Q: The target is an HNH endonuclease: MNKCDWHLCNKSLSGKQERFCSPECKNKFYVSLRRKELKRRAVAYKGGKCVICGYDKALEALTFHHGSKKEFGISAKGYTRSWDKVKAELEECILVCANCHAEIHAGVHDIAALFGDE

The starting antibody Fv, numbered sequentially along each chain, is: VH: QVQLVQSGAEVKKPGASVKVSCKASGYTFTDYFMNWVRQAPGQGLEWMGWILTSSGTTNYAQKVQGRVTMTADTSTSTAYMDLRSLRSDDTAVYYCARGDEDEEGYSSLGMAVWGQGTTVTVSS VL: DIVMTQTPLSLSVTPGQPASISCKSSQSVENEYGVNLFYWYLQKPGQPPQLLIYEGTNRLSGVPDRFSGSGSGTDFTLKISRVEAEDVGIYYCMQDNESPDTFGQGTKVEIK

Here is the predicted structure of the unmutated complex.
Amino acid sequence: MNKCDWHLCNKSLSGKQERFCSPECKNKFYVSLRRKELKRRAVAYKGGKCVICGYDKALEALTFHHGSKKEFGISAKGYTRSWDKVKAELEECILVCANCHAEIHAGVHDIAALFGDE
Amino acid sequence: QVQLVQSGAEVKKPGASVKVSCKASGYTFTDYFMNWVRQAPGQGLEWMGWILTSSGTTNYAQKVQGRVTMTADTSTSTAYMDLRSLRSDDTAVYYCARGDEDEEGYSSLGMAVWGQGTTVTVSS
Amino acid sequence: DIVMTQTPLSLSVTPGQPASISCKSSQSVENEYGVNLFYWYLQKPGQPPQLLIYEGTNRLSGVPDRFSGSGSGTDFTLKISRVEAEDVGIYYCMQDNESPDTFGQGTKVEIK
């Protein structure tokens, strides 16, 4: 009713404002929606579940692990690109859940065969 | 400082090939797409393709498909564009340009960082 | 291919006066998630293109506030509220929503 719709904002609405206290908060809200929607498509493109354990419940618990030495990957940013570019980057990735991702970094899994054809 | 430094001017005859280099510095080379764009004298900008530098995956404009090869050498942070079977209408300034996103990943910045350009002249 | 059509192709402007450049695309440059993959570039004489406006409406950091972008989908406008001598050059719109990336023909802006 009288609070800004951007969830990290504590400001009340004033005057003729209906949803957002500022253009900045409105932009952040719609950018966050766009990122979530694009991630959903990307997860579906990679099979919808962790390739190691099959986890498929929460989108937020799935991530993309790059096989290359990248400092930045699709999970950090890049969801606002054209779909052609997103697909090209996803071909370098495997889809894993948060637990399996941590286990990869701990050296528990041999994942080399998961990045190529077979 | 993010920089793209291209190789020097080339003069070629029809039927030859040219390979233009684009050395990147100041950022992680494998995190970004590299575009190639050309501009014939007195003409507009024409996109030629991009390469995803981490994998070597490419996407070429139809007009140059079959005559162009784009490559990336991750050990030297250098992108290359090789154009074969040159014709007089390939005379242009050739630019490399990095695809970009803002620091937080909220926005696509398009081609925000450009090389200085490489003039290729194709004449009999 | 998405055809980007700029009008006018040439402008001659008295210093301090406004300028407006239109770019129309043959189909929407808005992706399925509401992002306009649309950009304005300025190419000053003897220089590579430089980005001014990204995603149709956002000024790149360091671009003067006399530049503003508006529009969405297929219709975009670049406005310069008060043209200065340093604004001389050729302005291009560009989209990268669908391959191939395509540019408008360019609009040459000159000072009278």

A: Every structure and binding outcome here is a computed prediction, with no experimental measurement behind it.

Q: Is heavy W50S/S54Y deleterious to binding of the target?

A: Yes, it is predicted to be severely deleterious. Heavy Trp50 normally rests against target Lys85 and Ala88, while heavy Ser54 hydrogen-bonds to target Lys70 and Glu92. The candidate has no reliable pose, so lost packing and crowding by tyrosine are only possible explanations.

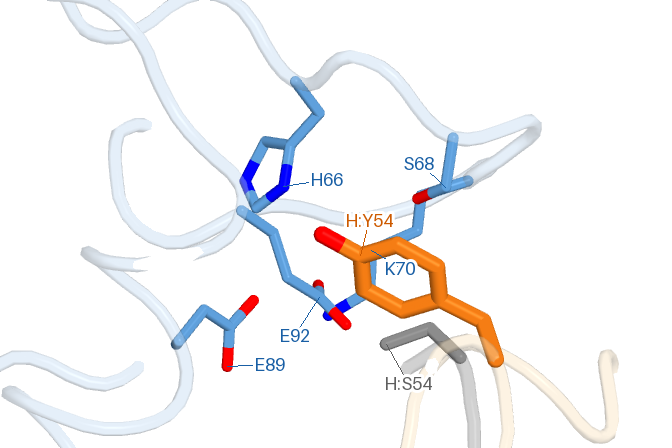
Heavy S54Y overlaid on the earlier pose near target Lys70 and Glu92, with the old side chain gray, the new orange and target residues blue. In every panel, a dashed line is a polar contact in that particular model; some don't hold up in repeat predictions, and the text doesn't count them.

Q: True or false: heavy S54Y/E101D would cost the antibody some binding.

A: True, much of the predicted binding is lost. Heavy Glu101 touches target Lys77 and forms a salt bridge with target Arg81. The shorter aspartate might not reach, but the pose is uncertain and heavy Tyr54 could equally be responsible.

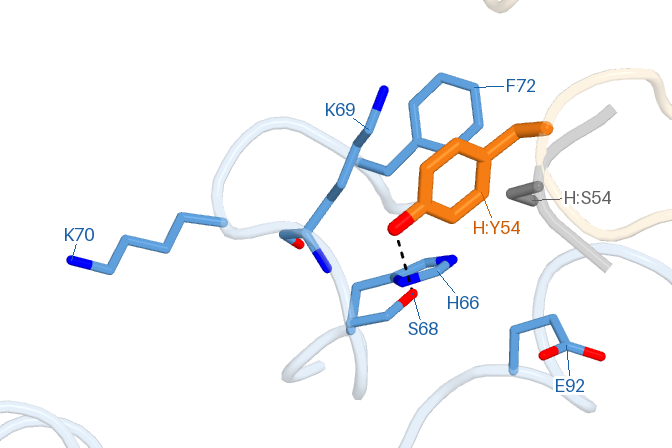
Heavy S54Y beside target Lys70, Phe72 and Glu92.

Q: Would heavy Y106V/S107G with light Y33L tighten or loosen the grip on the target?

A: Loosen it, by the prediction. Heavy Tyr106 lies against target Val31 and Arg35, heavy Ser107 grazes target Thr80, and light Tyr33 covers target Arg34, Glu37 and Leu38. Removing both rings plausibly weakens the hold on that helix, though the new contacts are unresolved.

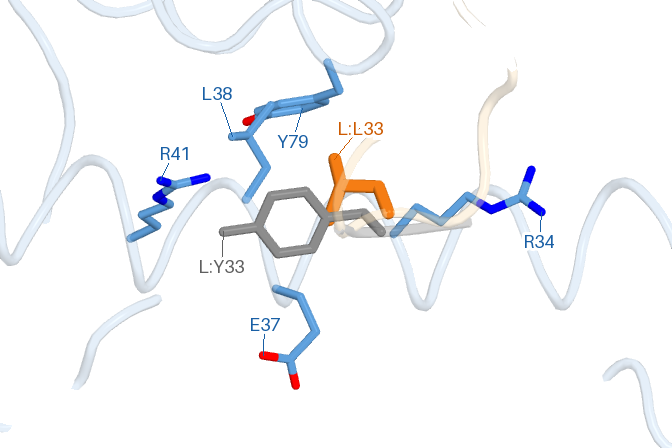
Light Y33L among target Arg34, Glu37 and Leu38.

Q: Should heavy S54K go into the affinity-maturation round?

A: No; it seems to undermine modelled binding. Lysine could in principle pair with target Glu92, but target Lys70 is also close, and no dependable pose emerges. Together with the tyrosine candidates, this suggests the site suits a small side chain.

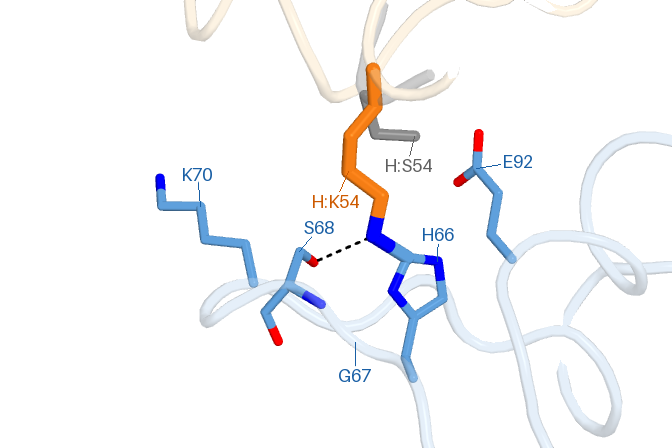
Heavy S54K near target Lys70 and Glu92.

Q: Is heavy S108N with light Y33F deleterious to binding?

A: No, it is predicted to be advantageous, and this becomes the working design. Heavy Ser108 only brushes target Thr80, whereas the longer asparagine presses against it and hydrogen-bonds to its backbone. Light Phe33 keeps the ring's helix contacts, adds target Tyr79, and bonds through its own backbone to target Arg34. Nearby, light Asn31, Val35 and Leu37 gain contacts with target Thr80 or Arg81. A closer fit around that loop may explain the gain, though neither mutation is tested alone.

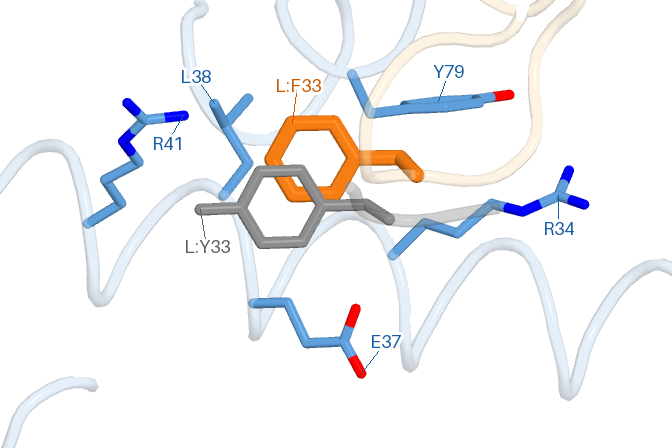
Light Y33F with target Arg34, Leu38 and Tyr79.

Q: True or false: heavy D31F/F33K/E101Q would sacrifice some binding.

A: True, the computed loss is large, and no clear pose remains. Heavy Asp31 hardly reaches target Lys70, but heavy Phe33 sits on target Lys85, Ala88 and Glu89, and heavy Glu101 pairs with target Lys77 and Arg81. Adding positive charge and removing negative charge probably suits this basic patch poorly.

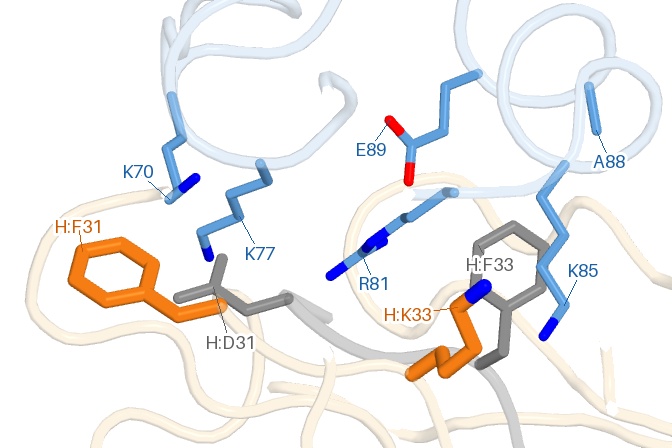
Heavy D31F/F33K with target Lys70, Arg81 and Lys85.

Q: Would heavy D31R/G110E with light D96Y tighten or loosen the grip?

A: Tighten it, the prediction says, so all three join the working design. Heavy Arg31 leans on target Phe72. Heavy Glu110 forms salt bridges with target Arg81 and Lys85, where glycine has no steady contact. Light Tyr96 trades the aspartate's bridge to target Lys85 for a hydrogen bond to the target's Thr80 backbone. Heavy Glu101 loses its bridge to target Arg81, so the new glutamate seems to take over both pairings, although the credit cannot be divided.

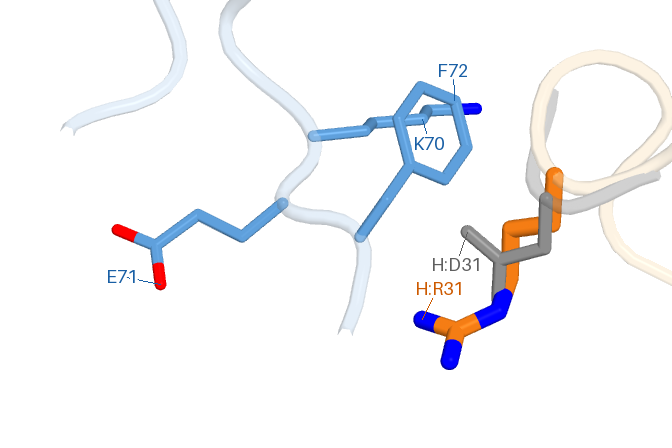
Heavy D31R near target Lys70, Glu71 and Phe72.

Q: Does heavy Y106D belong in the affinity-maturation round?

A: No; predicted binding falls sharply. The tyrosine contacts target Val31 and bonds through its backbone to target Tyr79. Aspartate makes a salt bridge to target Arg35 and hydrogen bonds to target Tyr79 and Thr80, but leaves Val31. Heavy Glu101 also loses target Lys77, and heavy Phe33 loses target Arg81. The new polar contacts apparently cannot replace a ring that may help position the loop.

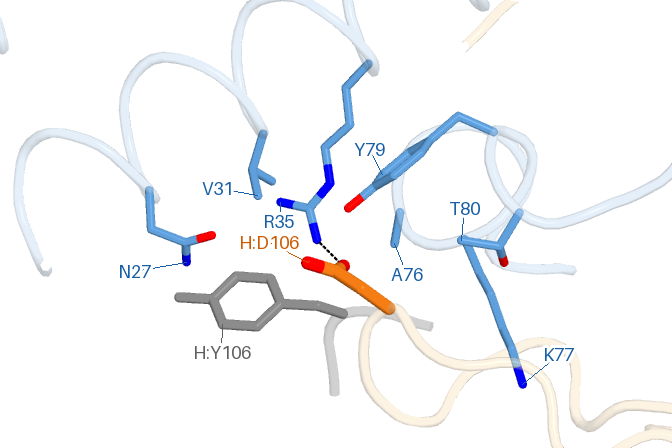
Heavy Y106D among target Val31, Arg35 and Tyr79.

Q: Is heavy T30R/E110A harmful to binding?

A: Yes, it is expected to be very harmful. Heavy position 30 only skims the target with either side chain. Heavy Ala110 gives up the salt bridges to target Arg81 and Lys85, which is the likelier cause, though the pair does not isolate it.

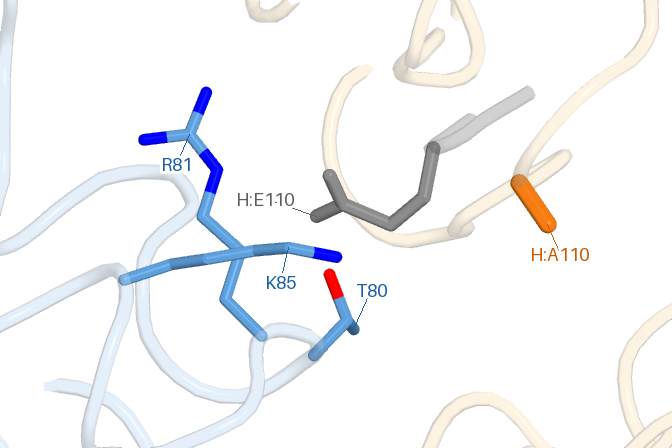
Heavy E110A beside target Arg81 and Lys85.

Q: True or false: heavy R31Q/F33L with light N31D would cost some binding.

A: True, modelled binding drops steeply. In the working design, heavy Arg31 meets target Phe72, heavy Phe33 spans target Arg81, Lys85, Ala88 and Glu89, and light Asn31 bonds to the target's Tyr79 backbone. Leucine offers less surface and aspartate lacks the amide's hydrogen-bond donor, but without a trustworthy pose these remain guesses.

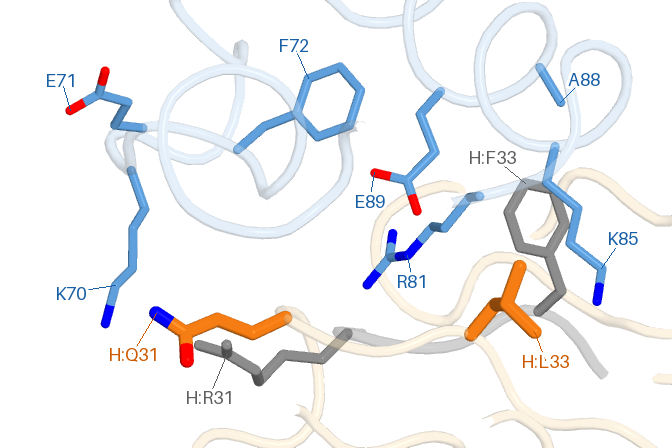
Heavy R31Q/F33L with target Phe72, Lys85 and Ala88.

Q: Would light F33K tighten or loosen the hold?

A: Loosen it greatly in the prediction, which cannot place the antibody with confidence. The phenylalanine nestles among target Arg34, Glu37, Leu38 and Tyr79. Lysine presumably forfeits that flat packing surface while bringing a like charge near target Arg34.

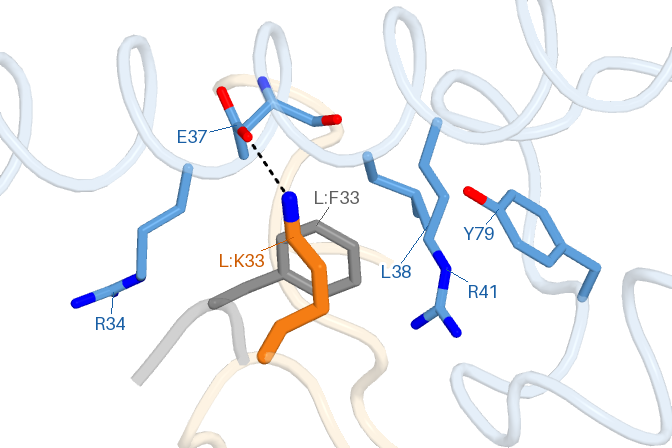
Light F33K among target Arg34, Glu37, Leu38 and Tyr79.

Q: Should heavy F33Y/N59Y go forward into affinity maturation?

A: No; it seems to undermine predicted binding badly. Heavy Asn59 only grazes target Asp84, while heavy Phe33 lies against the same helix. An added hydroxyl or a new ring might crowd that surface, but the pose is too uncertain to tell.

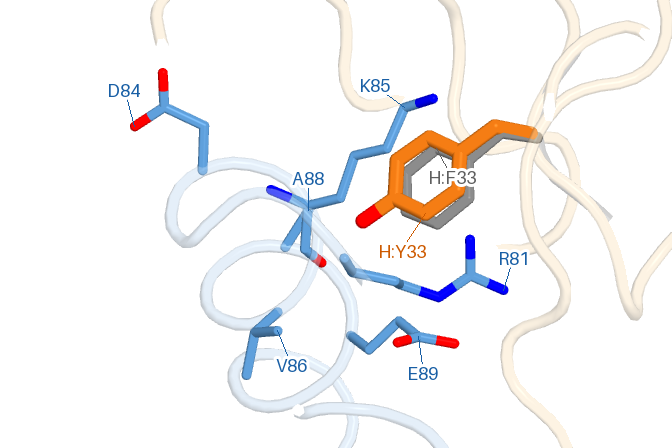
Heavy F33Y overlaid on the earlier pose near target Lys85, Ala88 and Glu89.

Q: Is heavy R31G/L52R/N59S deleterious?

A: Yes, strongly so, as computed. Heavy Gly31 loses target Phe72, and heavy Ser59 makes no lasting contact. Heavy Arg52 exchanges leucine's packing against target Ala88 and Glu89 for a salt bridge with target Glu92, while heavy Phe33 loses part of its footprint. The bridge apparently fails to repay the lost packing.

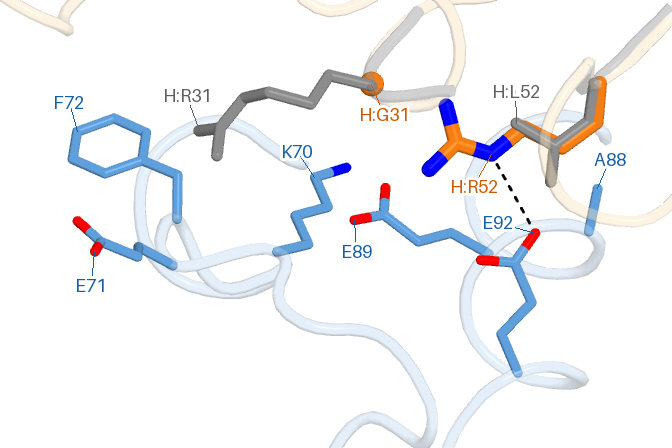
Heavy R31G/L52R with target Phe72, Ala88 and Glu92.

Q: True or false: heavy F33Y with light L37A would give up some binding.

A: True, the predicted loss is large, and the antibody sits differently. Light Ala37 touches target Thr80 as leucine does, but heavy Tyr33 leaves the patch around target Lys85 for target Lys77. Both candidates with this tyrosine fare badly, hinting that its hydroxyl fits poorly, though each carries another mutation.

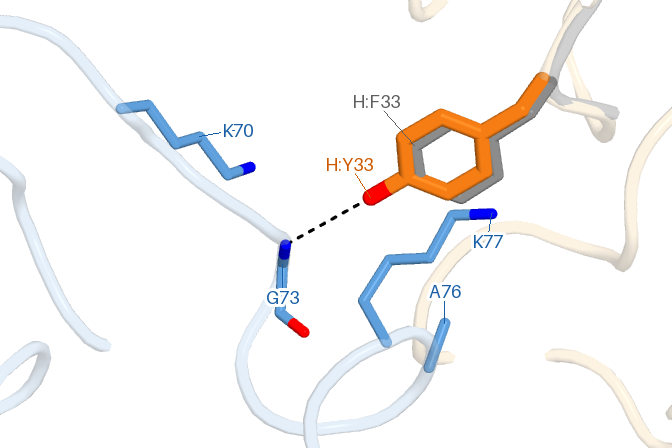
Heavy F33Y near target Ala76 and Lys77, with the old binder overlaid on the new pose.

Q: Would heavy F33E tighten or loosen the grip?

A: Loosen it, according to the prediction. Glutamate forms salt bridges with target Arg81 and Lys85 but lacks the ring's contacts with target Ala88 and Glu89. Heavy Asn108 also loses hydrogen bonds to target Lys77 and Thr80. Broad packing seems to matter more here than matching charge.

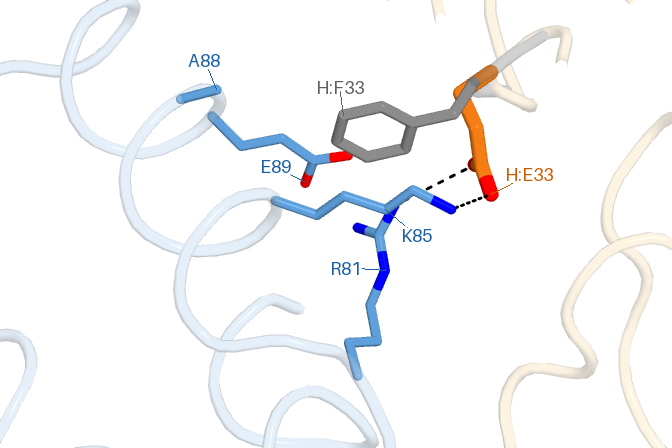
Heavy F33E with target Arg81, Lys85, Ala88 and Glu89.

Q: Should heavy F33W/S54A/S107E enter the affinity-maturation round?

A: No; expected binding is far weaker, with no settled pose. Tryptophan may be too large for heavy position 33, and heavy Ala54 lacks the hydroxyl that bonds to target Glu92. Heavy Ser107 only brushes target Lys77 and Thr80, so the glutamate's part is unclear.

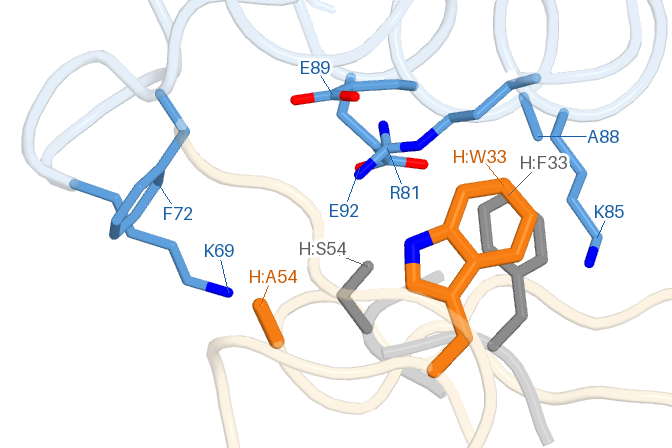
Heavy F33W/S54A near target Lys85, Ala88 and Glu92.

Q: Is heavy G99D deleterious to binding of the target?

A: No, it is predicted to help, and it joins the working design. Glycine makes no stable contact, whereas aspartate forms salt bridges with target Arg81 and Lys85. Heavy Asn35 gains a hydrogen bond to target Lys85, heavy Thr57 meets target Ala88, and light Glu55 reaches target Thr80, although a few heavy CDR3 contacts lapse. The benefit probably comes from pairing those charges while keeping the ring of heavy Phe33.

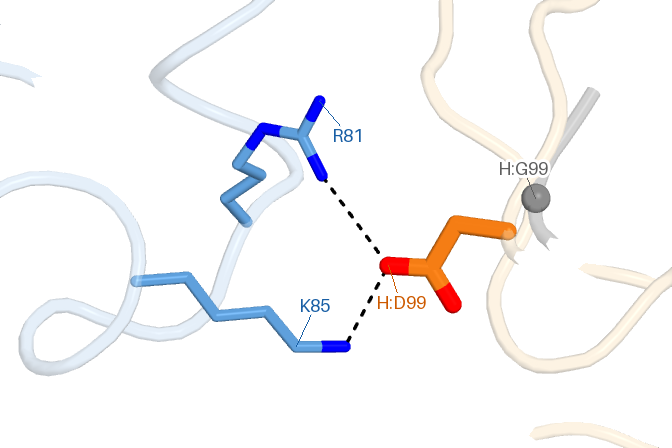
Heavy G99D beside target Arg81 and Lys85.

Q: Which design is best overall?

A: The one carrying heavy D31R/G99D/S108N/G110E and light Y33F/D96Y. It is predicted to bind far better than the start, with a confidently modelled interface.

Its sequence is: VH: QVQLVQSGAEVKKPGASVKVSCKASGYTFTRYFMNWVRQAPGQGLEWMGWILTSSGTTNYAQKVQGRVTMTADTSTSTAYMDLRSLRSDDTAVYYCARDDEDEEGYSNLEMAVWGQGTTVTVSS VL: DIVMTQTPLSLSVTPGQPASISCKSSQSVENEFGVNLFYWYLQKPGQPPQLLIYEGTNRLSGVPDRFSGSGSGTDFTLKISRVEAEDVGIYYCMQYNESPDTFGQGTKVEIK

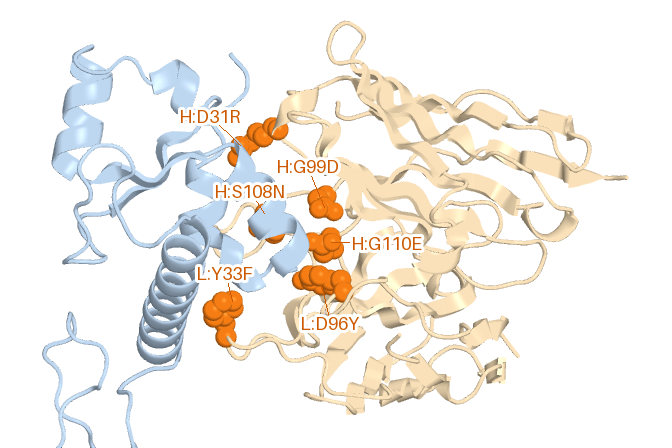
The whole final complex, with the target pale blue, the binder pale orange and side chains that differ from the start as orange spheres.

Q: What does this target want from a binder?

A: The predictions favor acidic side chains at heavy 99 and 110, facing the patch formed by target Arg81 and Lys85, with heavy Glu101 pairing with target Lys77. They favor rings against the helices: heavy Phe33 and Trp50, supported by heavy Leu52, around target Ala88; heavy Tyr106 on target Val31; and light Phe33 by target Leu38. Heavy Asn108, light Asn31 and light Tyr96 supply hydrogen bonds to the target backbone from Lys77 to Thr80, and the small heavy Ser54 bonds to target Glu92.

They disfavor lysine at heavy 54 or light 33, and trading the ring at heavy 33 or 106 for an acid, even when a salt bridge forms. Most other preferences rest on combined mutations and are less certain. New charge seems most useful where it reaches an opposite charge without displacing existing packing.